# Mutating a nanobody against a Clostridium nucleotidyltransferase domain protein

The target was a polymerase beta nucleotidyltransferase domain-containing protein from an unclassified Clostridium, and the sequence used may be only one domain of it.

Target sequence: MRNNHIDPADLINENNPNLWDFEILDGVSFMNCNRIHPLKQKEIQKLVNSCAEDNGLDALIIFGSSVEFRCNSKSDIDMVVIRNDGYKKVPNDFFEINSDVDILFDIGERLKKILWEHGVLVYRRG

The binder was a nanobody (VHH) of 114 residues. Numbering runs sequentially along each chain and follows no antibody scheme.

Starting design: QVQLVESGGGLVQAGGSLRLSCAASGSDGKIHIMGWYRQAPGKQRELVAAINREGYPDYADSVKGRFTLSRDNAKNTVYLQMNSLKPEDTAVYYCNVQAKREYWGQGTQVTVSS

Here is the predicted structure of the unmutated complex.
């Protein structure tokens, strides 16, 4: 049986006062990119581009240091990946950027709270 | 490049237990996701369980409460403890890992007799 579809909009508070409004670097155009620290914007643009080529991938949500002022060049990129096909995988390009990636698929109650308070939806199939 | 060595399959009576192991060797950077899929004759391959590097597992509904997935990052090995086995669990079980690329094992047969 395929995994139940999760609506990313139910996980994210679009009017979240905890999110920063960062400058947007040249060549960066993904959704909500002003919420991503500039040090990670170009790498996340590459991730978003590869998401569009994976028909099983429905959404990408970024959280952790990449959405915080304290982000530095060695910070990991923490993410939740929502799929519609029951597989627990991502495009290979996710592992070809300089930053390490920390990927979650299962969204428990603690993670739901983190995403509501600090999550940024950067890709949605639609 | 990563090579996968699967073990632990076999024949067991309903209600019994088996433990599958999959050891990953070679080099392709960190192994981010490890898990098991299964395919019964005439059916599509389906997720059984997957676990990320931080140890957070995800299970198919049909196995929750009966199967436990764990990983040993020092040995790059994933373990699937299968308890309360049912004939419906009969399938070829495939180890799957994602490092920079995705890798699949050759599969191990699990047969649960009624």
């Amino acid at each position: 049986m395929r995994n139940n579809h999760i609506d990313p909009a139910d996980l994210i508070n679009e009017n979240n006062p905890n999110l920063w409004d960062f400058e947007i670097l040249d060549g960066v155009s993904f959704m909500n990119c002003n919420r991503i620290h500039p040090l990670k914007q170009k790498e996340i643009q590459k991730l978003v581009n590869s998401c569009a080529e994976d028909n099983g991938l429905d959404a990408l949500i970024i959280f952790g240091s990449s959405v915080e002022f304290r982000c530095n060049s060695k910070s990991d990129i923490d993410m939740v990946v929502i799929r519609n096909d029951g597989y627990k995988k991502v495009p290979n390009d996710f592992f070809e950027i300089n930053s390490d990636v920390d990927i979650l698929f299962d969204i428990g109650e603690r993670l739901k709270k983190i995403l509501w308070e600090h999550g940024v939806l950067v890709y949605r199939r639609g | 490049q990563v090579q996968l060595v699967e073990s632990g399959g076999g024949l067991v009576q309903a209600g019994g237990s088996l433990r599958l192991s999959c050891a990953a060797s070679g080099s392709d950077g960190k192994i981010h996701i490890m898990g098991w899929y299964r395919q019964a004759p005439g059916k599509q391959r389906e997720l059984v369980a997957a676990i990320n590097r931080e140890g957070y597992p995800d299970y198919a509904d049909s196995v929750k409460g009966r199967f436990t997935l764990s990983r040993d990052n020092a040995k790059n090995t994933v373990y699937l403890q299968m308890n309360s086995l049912k004939p419906e669990d009969t399938a070829v079980y495939y180890c799957n890992v994602q490092a920079k690329r995705e890798y699949w094992g050759q599969g191990t047969q699990v047969t649960v007799s009624s």

The site comprised the target's loop from G86 to P91, helical residues N92 and F95, and a strand from D102 to L104 flanked by loop residues D100, F105 and D106. All structures and binding changes described here were computed, and none was measured at the bench.

At the start, the binder's CDR1 formed a salt bridge from K30 to target D100, with H32 against target F95 and I33 against target F105. CDR2 ran along the strand, and CDR3 met the area around target V90 and F95. Framework residues Y37, L47 and W104 covered target Y87 and K88.

## Round 1: E54N

In the E54N variant, the predicted bond with the target was far weaker than in the starting design. Binder E54, in CDR2, had sat near target D102, where two negative charges might be expected to repel. Asparagine removed that charge and shortened the side chain, yet the binder could no longer be placed reliably. The old contact did not explain the loss, and E54 was kept.

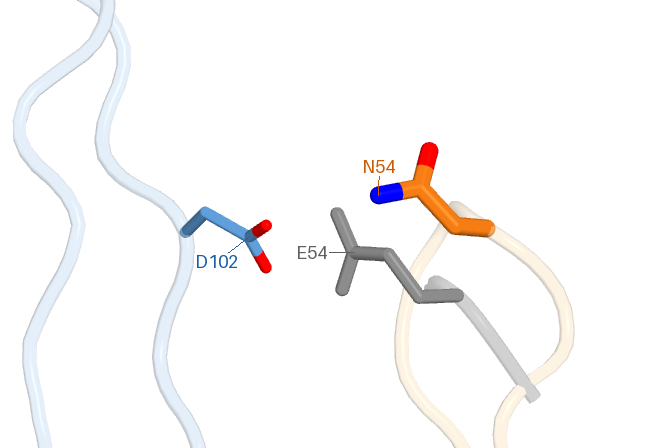
E54N beside target D102, with the old side chain in gray, the new one in orange and target residues in blue. The close-ups each come from a single predicted structure, whose polar contacts are dashed; the text goes by what most predictions agree on, which may be fewer bonds.

## Round 2: I33L

Given I33L, predicted binding dropped sharply. Binder I33 had rested against the ring of target F105, whereas the leucine variant had no dependable binding position. The two side chains are equally large and both hydrophobic, but isoleucine branches closer to the backbone. This spot therefore seemed to depend on shape, and I33 stayed.

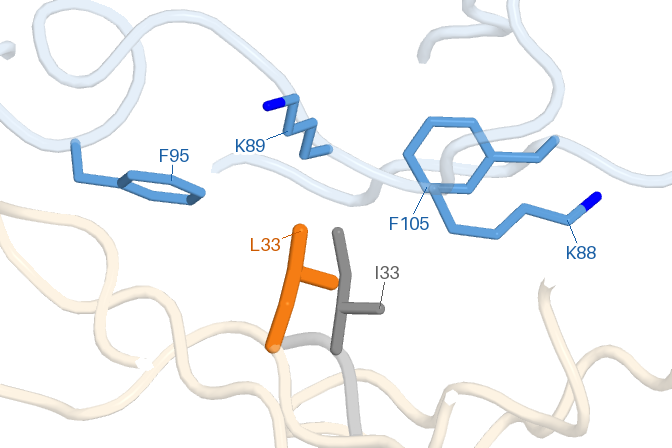
I33L with target K88, K89, F95 and F105.

## Round 3: R101N

In terms of predicted binding, R101N was neither a gain nor a loss. Binder R101, in CDR3, had only grazed target N92, while the shorter asparagine formed a hydrogen bond with it. An exposed hydrogen bond often just replaces one to water, which may be why it added little. The mutation was not carried forward.

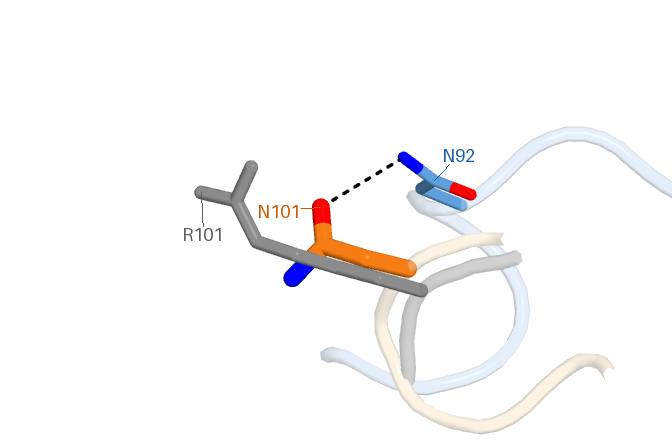
R101N next to target N92.

## Round 4: Q98M

Q98M was predicted to reduce affinity greatly. Binder Q98 had done double duty in CDR3, hydrogen bonding to the backbone of target V90 and lying against target F95. With methionine, the complex became too uncertain to interpret. Methionine has a similar reach but no amide, so the backbone bond was the likely missing piece, and Q98 was retained.

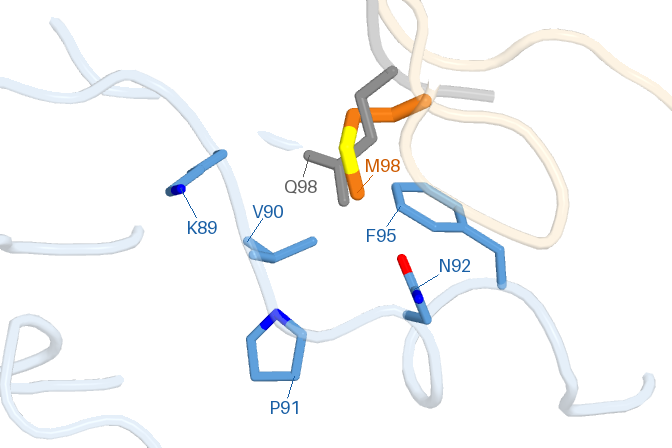
Q98M among target K89, V90, P91, N92 and F95.

## Round 5: R53F and Y56F

In the variant with R53F and Y56F, the modelled bond with the target was stronger than in the starting design. Binder R53 had formed a salt bridge with target D102, while F53 made no lasting contact. At binder position 56, phenylalanine lay against target L104 as tyrosine had.

The salt bridge was evidently dispensable in this combination, and a ring without a hydroxyl plausibly suited the hydrophobic leucine. Neither mutation could be credited separately. Both were adopted into the best design so far.

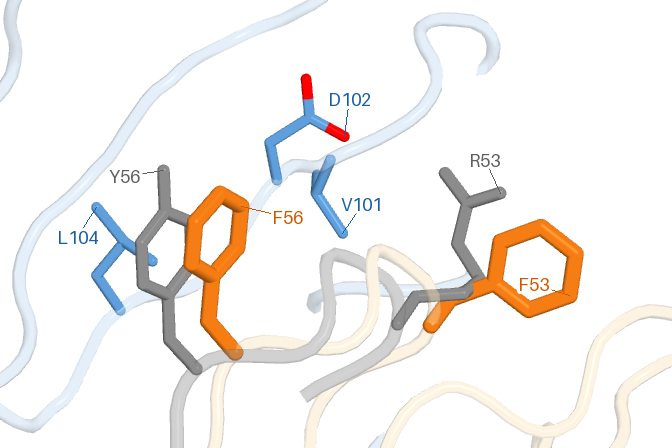
Y56F and R53F with target V101, D102 and L104.

## Round 6: E54L and K100R

With E54L and K100R, predicted binding fell below that of the best design so far. Binder L54 shed the negative charge near target D102 but found no stable partner. In CDR3, K100 had brushed target N92 and F95, and arginine added only a faint touch on target E96. Removing the acid at position 54 again coincided with a loss, though K100R may have contributed. Both were dropped.

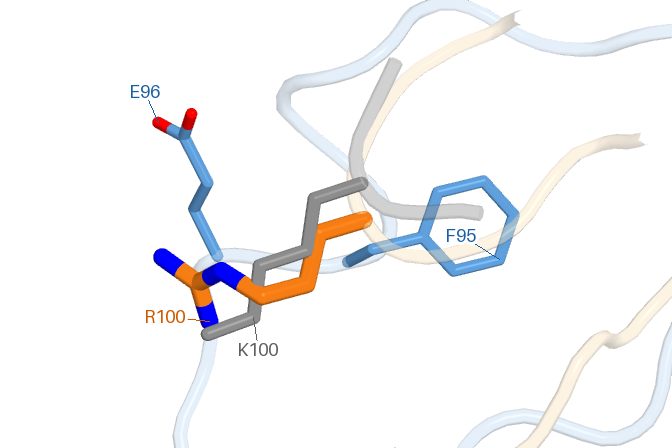
K100R near target F95 and E96.

## Round 7: R101T

For predicted binding, R101T was an improvement over the best design so far. Where the binder's arginine had skimmed target N92, threonine settled against it. A short, branched side chain has little flexibility to lose on binding, and a close fit appeared to count for more than the hydrogen bond seen in round 3. T101 joined F53 and F56 in the design.

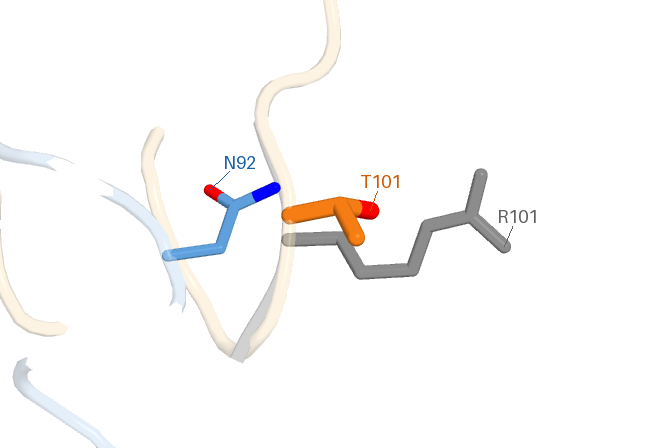
R101T beside target N92.

## Round 8: T101D

T101D was computed to be an affinity-reducing change. The binder's aspartate hydrogen bonded to target N92 in place of threonine's close packing. As with asparagine, that bond brought no advantage, and shielding a charged group from water may have carried a cost. T101 remained.

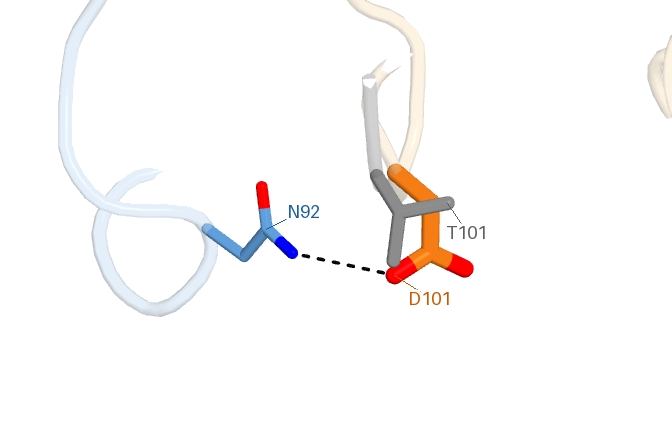
T101D and its neighbor, target N92.

## Round 9: E54Y and E102R

In the variant with E54Y and E102R, the predicted bond was much weaker than in the best design so far. Binder E54 had been lying against target D102, and binder E102, in CDR3, had formed a salt bridge with target K89.

The mutated binder docked differently, with Y54 against target D10, L11 and K112, and R102 just reaching target N15. A positive charge facing K89 could have disfavored the original arrangement, but so could losing the acid at position 54. Neither mutation was kept.

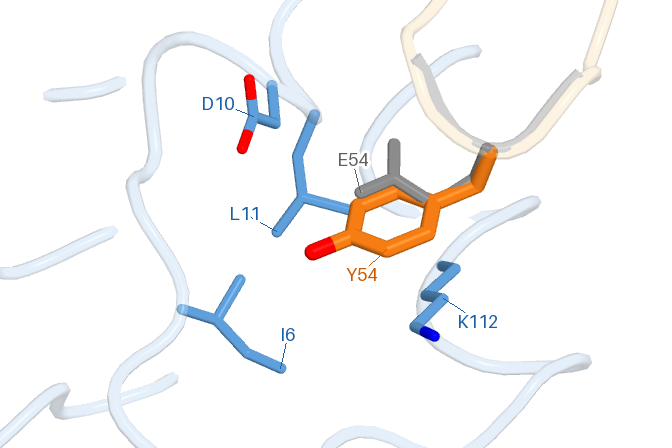
E54Y with target I6, D10, L11 and K112, shown with the old binder overlaid on the new pose.

## Round 10: I33M and P57R

Given I33M and P57R, computed binding dropped steeply. Binder I33 had been in contact with target F105, and P57, in CDR2, lay at the fringe of target D106. Arginine might have paired with that aspartate, but no credible complex emerged. Both mutations replaced a constrained residue with a flexible one, and either could have loosened the fit. The pair was discarded.

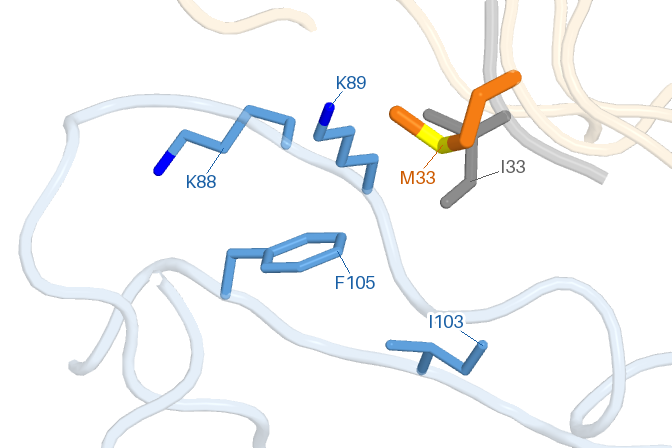
I33M amid target K88, K89, I103 and F105.

## Round 11: A50L and F56S

In terms of predicted binding, A50L with F56S was a large step backward. Binder A50 had sat against target K88 and F56 against target L104, whereas the variant could not be positioned with any certainty. Leucine may have crowded the lysine, and serine lacked a ring to cover L104. Their effects could not be separated, and both were left out.

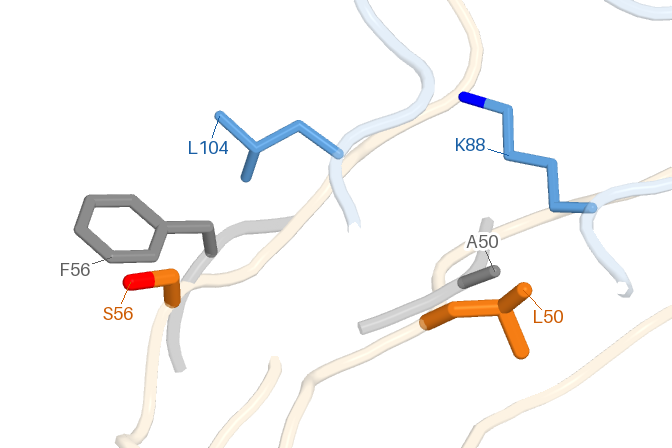
A50L and F56S with target K88 and L104.

## Round 12: A99G

A99G was predicted to lower affinity substantially. Alanine and glycine at this CDR3 position both made only marginal contact with target F95, but elsewhere binder F56 lost its contact with target L104. Glycine frees the backbone, so a less settled CDR3 may have shifted how the whole binder sat. A99 was kept.

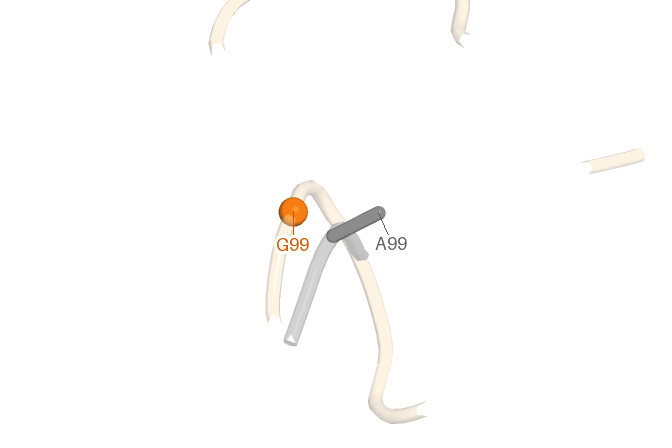
A99G, with no target residue near enough to be drawn.

## Round 13: I33L and P57L

In the variant with I33L and P57L, the modelled bond was far weaker than in the best design so far. No reliable structure remained to compare with the old contacts of binder I33 with target F105 and, faintly, binder P57 with target D106. I33L alone had caused a similar collapse in round 2, so little could be learned about P57L. Both were set aside.

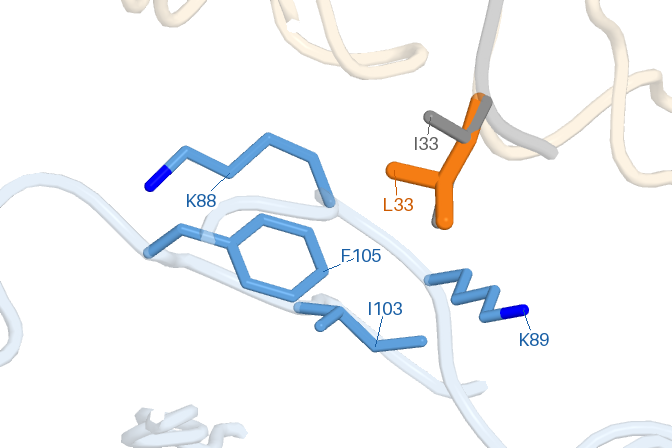
I33L with target K88, K89, I103 and F105.

## Round 14: E54D and D58S

With E54D and D58S, predicted binding rose. Binder D54 kept a negative charge near target D102 but no longer pressed against it. Binder D58 had formed a salt bridge with target K88 while sitting against the similarly charged target D106. Serine gave up the bridge, stayed against D106 and hydrogen bonded to it.

Trading repulsion for a hydrogen bond offered a plausible reason for the gain, although the shorter acid at position 54 may also have helped. Both mutations entered the best design so far.

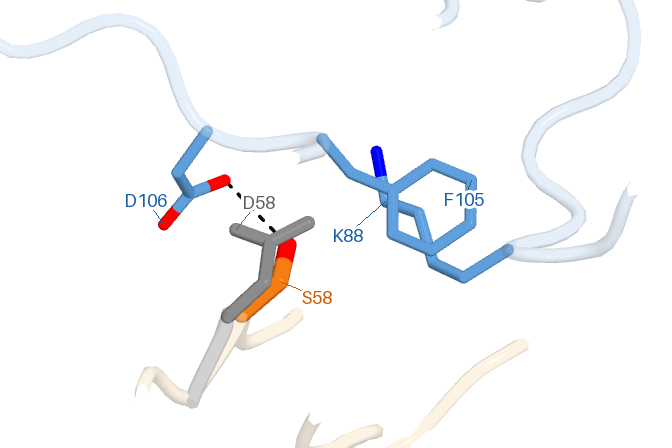
D58S with target K88, F105 and D106.

## Round 15: S58D and T101R

For predicted binding, S58D with T101R was a major setback. Both mutations restored starting residues. Binder D58 regained its salt bridge with target K88, but also its unfavorable closeness to target D106, and the serine's hydrogen bond disappeared. Binder R101 lay against target N92, as threonine had, so contact with N92 was apparently no guarantee. The result agreed with rounds 7 and 14 without apportioning the loss, and S58 and T101 stayed.

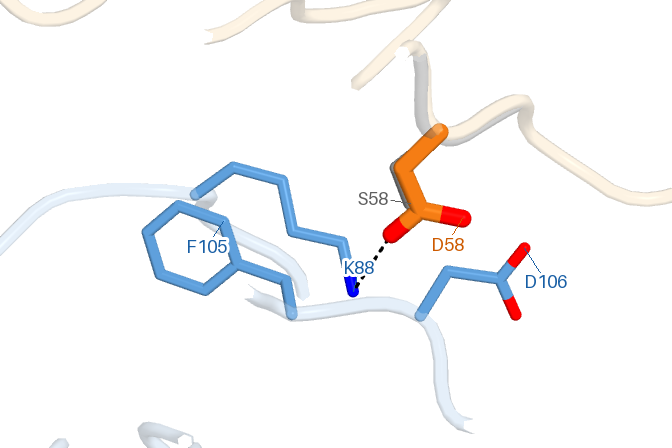
S58D near target K88, F105 and D106.

## Round 16: K100H

K100H was modelled as an affinity-reducing change. The binder's lysine had lightly touched target N92 and F95, while histidine leaned against target E96. Binder S58 also picked up contact with target K88. These added contacts did not explain the decline, though losing a full positive charge near the acidic E96 might have mattered. K100 was retained.

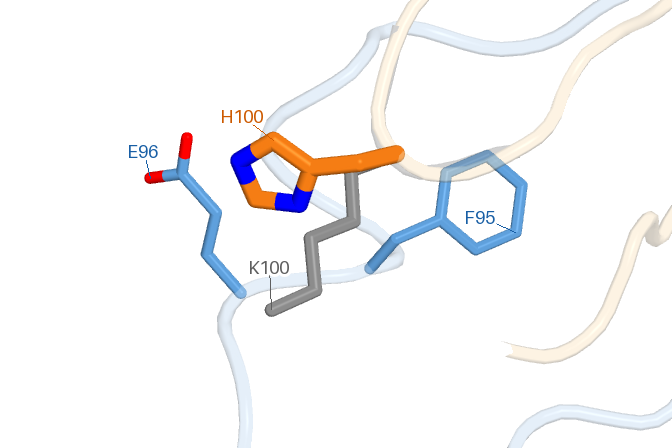
K100H next to target F95 and E96.

## Round 17: D54F and K100R

In the variant with D54F and K100R, the predicted bond was much weaker than in the best design so far. Binder F54 put a nonpolar ring against the charged target D102, a poor chemical match. Binder R100 again only skirted target N92, F95 and E96, and S58 gained contact with target K88. Every variant lacking an acid at position 54 had fared worse, though only round 1 isolated that change. Neither mutation was adopted.

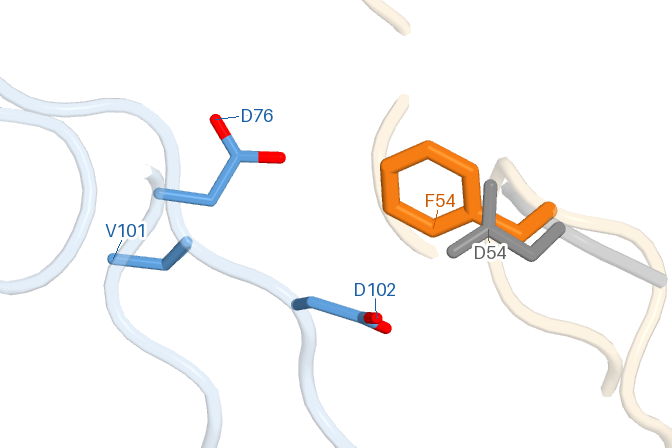
D54F with target D76, V101 and D102.

## Round 18: P57H and T101I

Given P57H and T101I, predicted binding fell sharply. Binder H57 stayed at the edge of target D106, like proline, and I101 lay against target N92, like threonine. Farther away, binder S58 gained contact with target K88 and binder K30 lost its salt bridge with target D100. The binder may have shifted, through either the loss of proline's rigidity or the bulkier, nonpolar isoleucine. Both were rejected.

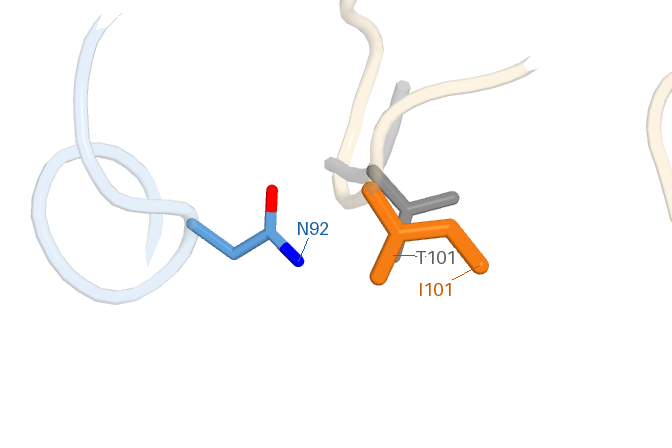
T101I beside target N92.

## Round 19: N52I and S58Y

In terms of predicted binding, N52I with S58Y was a long step backward. Binder N52 had hydrogen bonded to the backbone of target I103, which isoleucine's side chain cannot do, and I52 met target F105 instead. Binder Y58 spread across target K88, F105 and D106, exchanging serine's hydrogen bond to D106 for one to the F105 backbone.

Meanwhile, binder K30 parted from target D100 and binder F56 from target L104. The added bulk seemed to gain local contact at the expense of the wider fit, and neither mutation was kept.

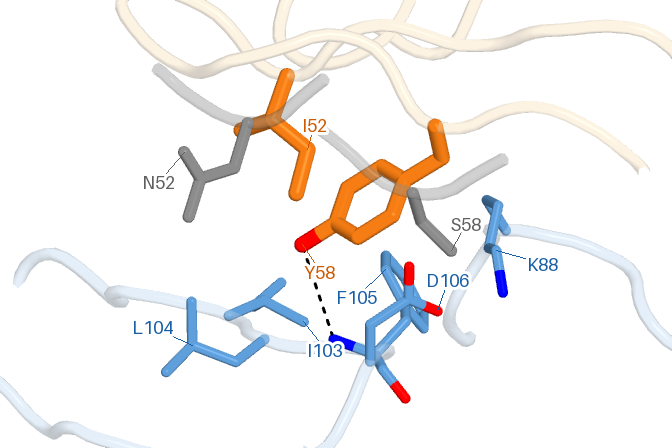
S58Y and N52I with target K88, I103, L104, F105 and D106.

## The final design

The best design overall came from round 14 and carried R53F, E54D, Y56F, D58S and R101T. It was predicted to bind far better than the starting design, although its modelled interface was only moderately certain.

Final design: QVQLVESGGGLVQAGGSLRLSCAASGSDGKIHIMGWYRQAPGKQRELVAAINFDGFPSYADSVKGRFTLSRDNAKNTVYLQMNSLKPEDTAVYYCNVQAKTEYWGQGTQVTVSS

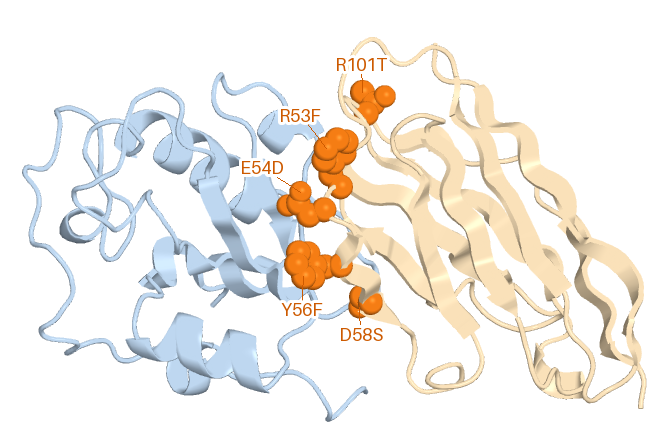
The whole final complex, with the target in pale blue, the binder in pale orange and the side chains that differ from the start as orange spheres.

## What the predictions favor against this target

The predictions favored closely fitted nonpolar contacts: binder I33 against target F105, an aromatic ring at binder position 56 against target L104, and probably a small residue at position 50 beside target K88. They also favored amides that reach the target's backbone, with binder Q98 bonding to V90 and, on less direct evidence, binder N52 to I103. Binder H32 on target F95 and the framework contacts with target Y87 and K88 persisted but were never varied.

At the polar edges, the preferred binder residues were threonine at 101 against target N92, serine at 58 beside target D106, and lysine at 100. Position 54 did best with an acid despite the nearby target D102, for reasons the contacts did not reveal. The final design held salt bridges from binder K30 to target D100 and from binder E102 to target K89, while those from binder positions 53 and 58 proved expendable.

The predictions argued against reshaping binder I33, removing the Q98 amide or putting glycine at 99, and more tentatively against replacing P57 or adding bulk at 50, 52 and 58. A new hydrogen bond or a broader local contact was not enough for a predicted gain, especially when contacts with target D100 or L104 were lost.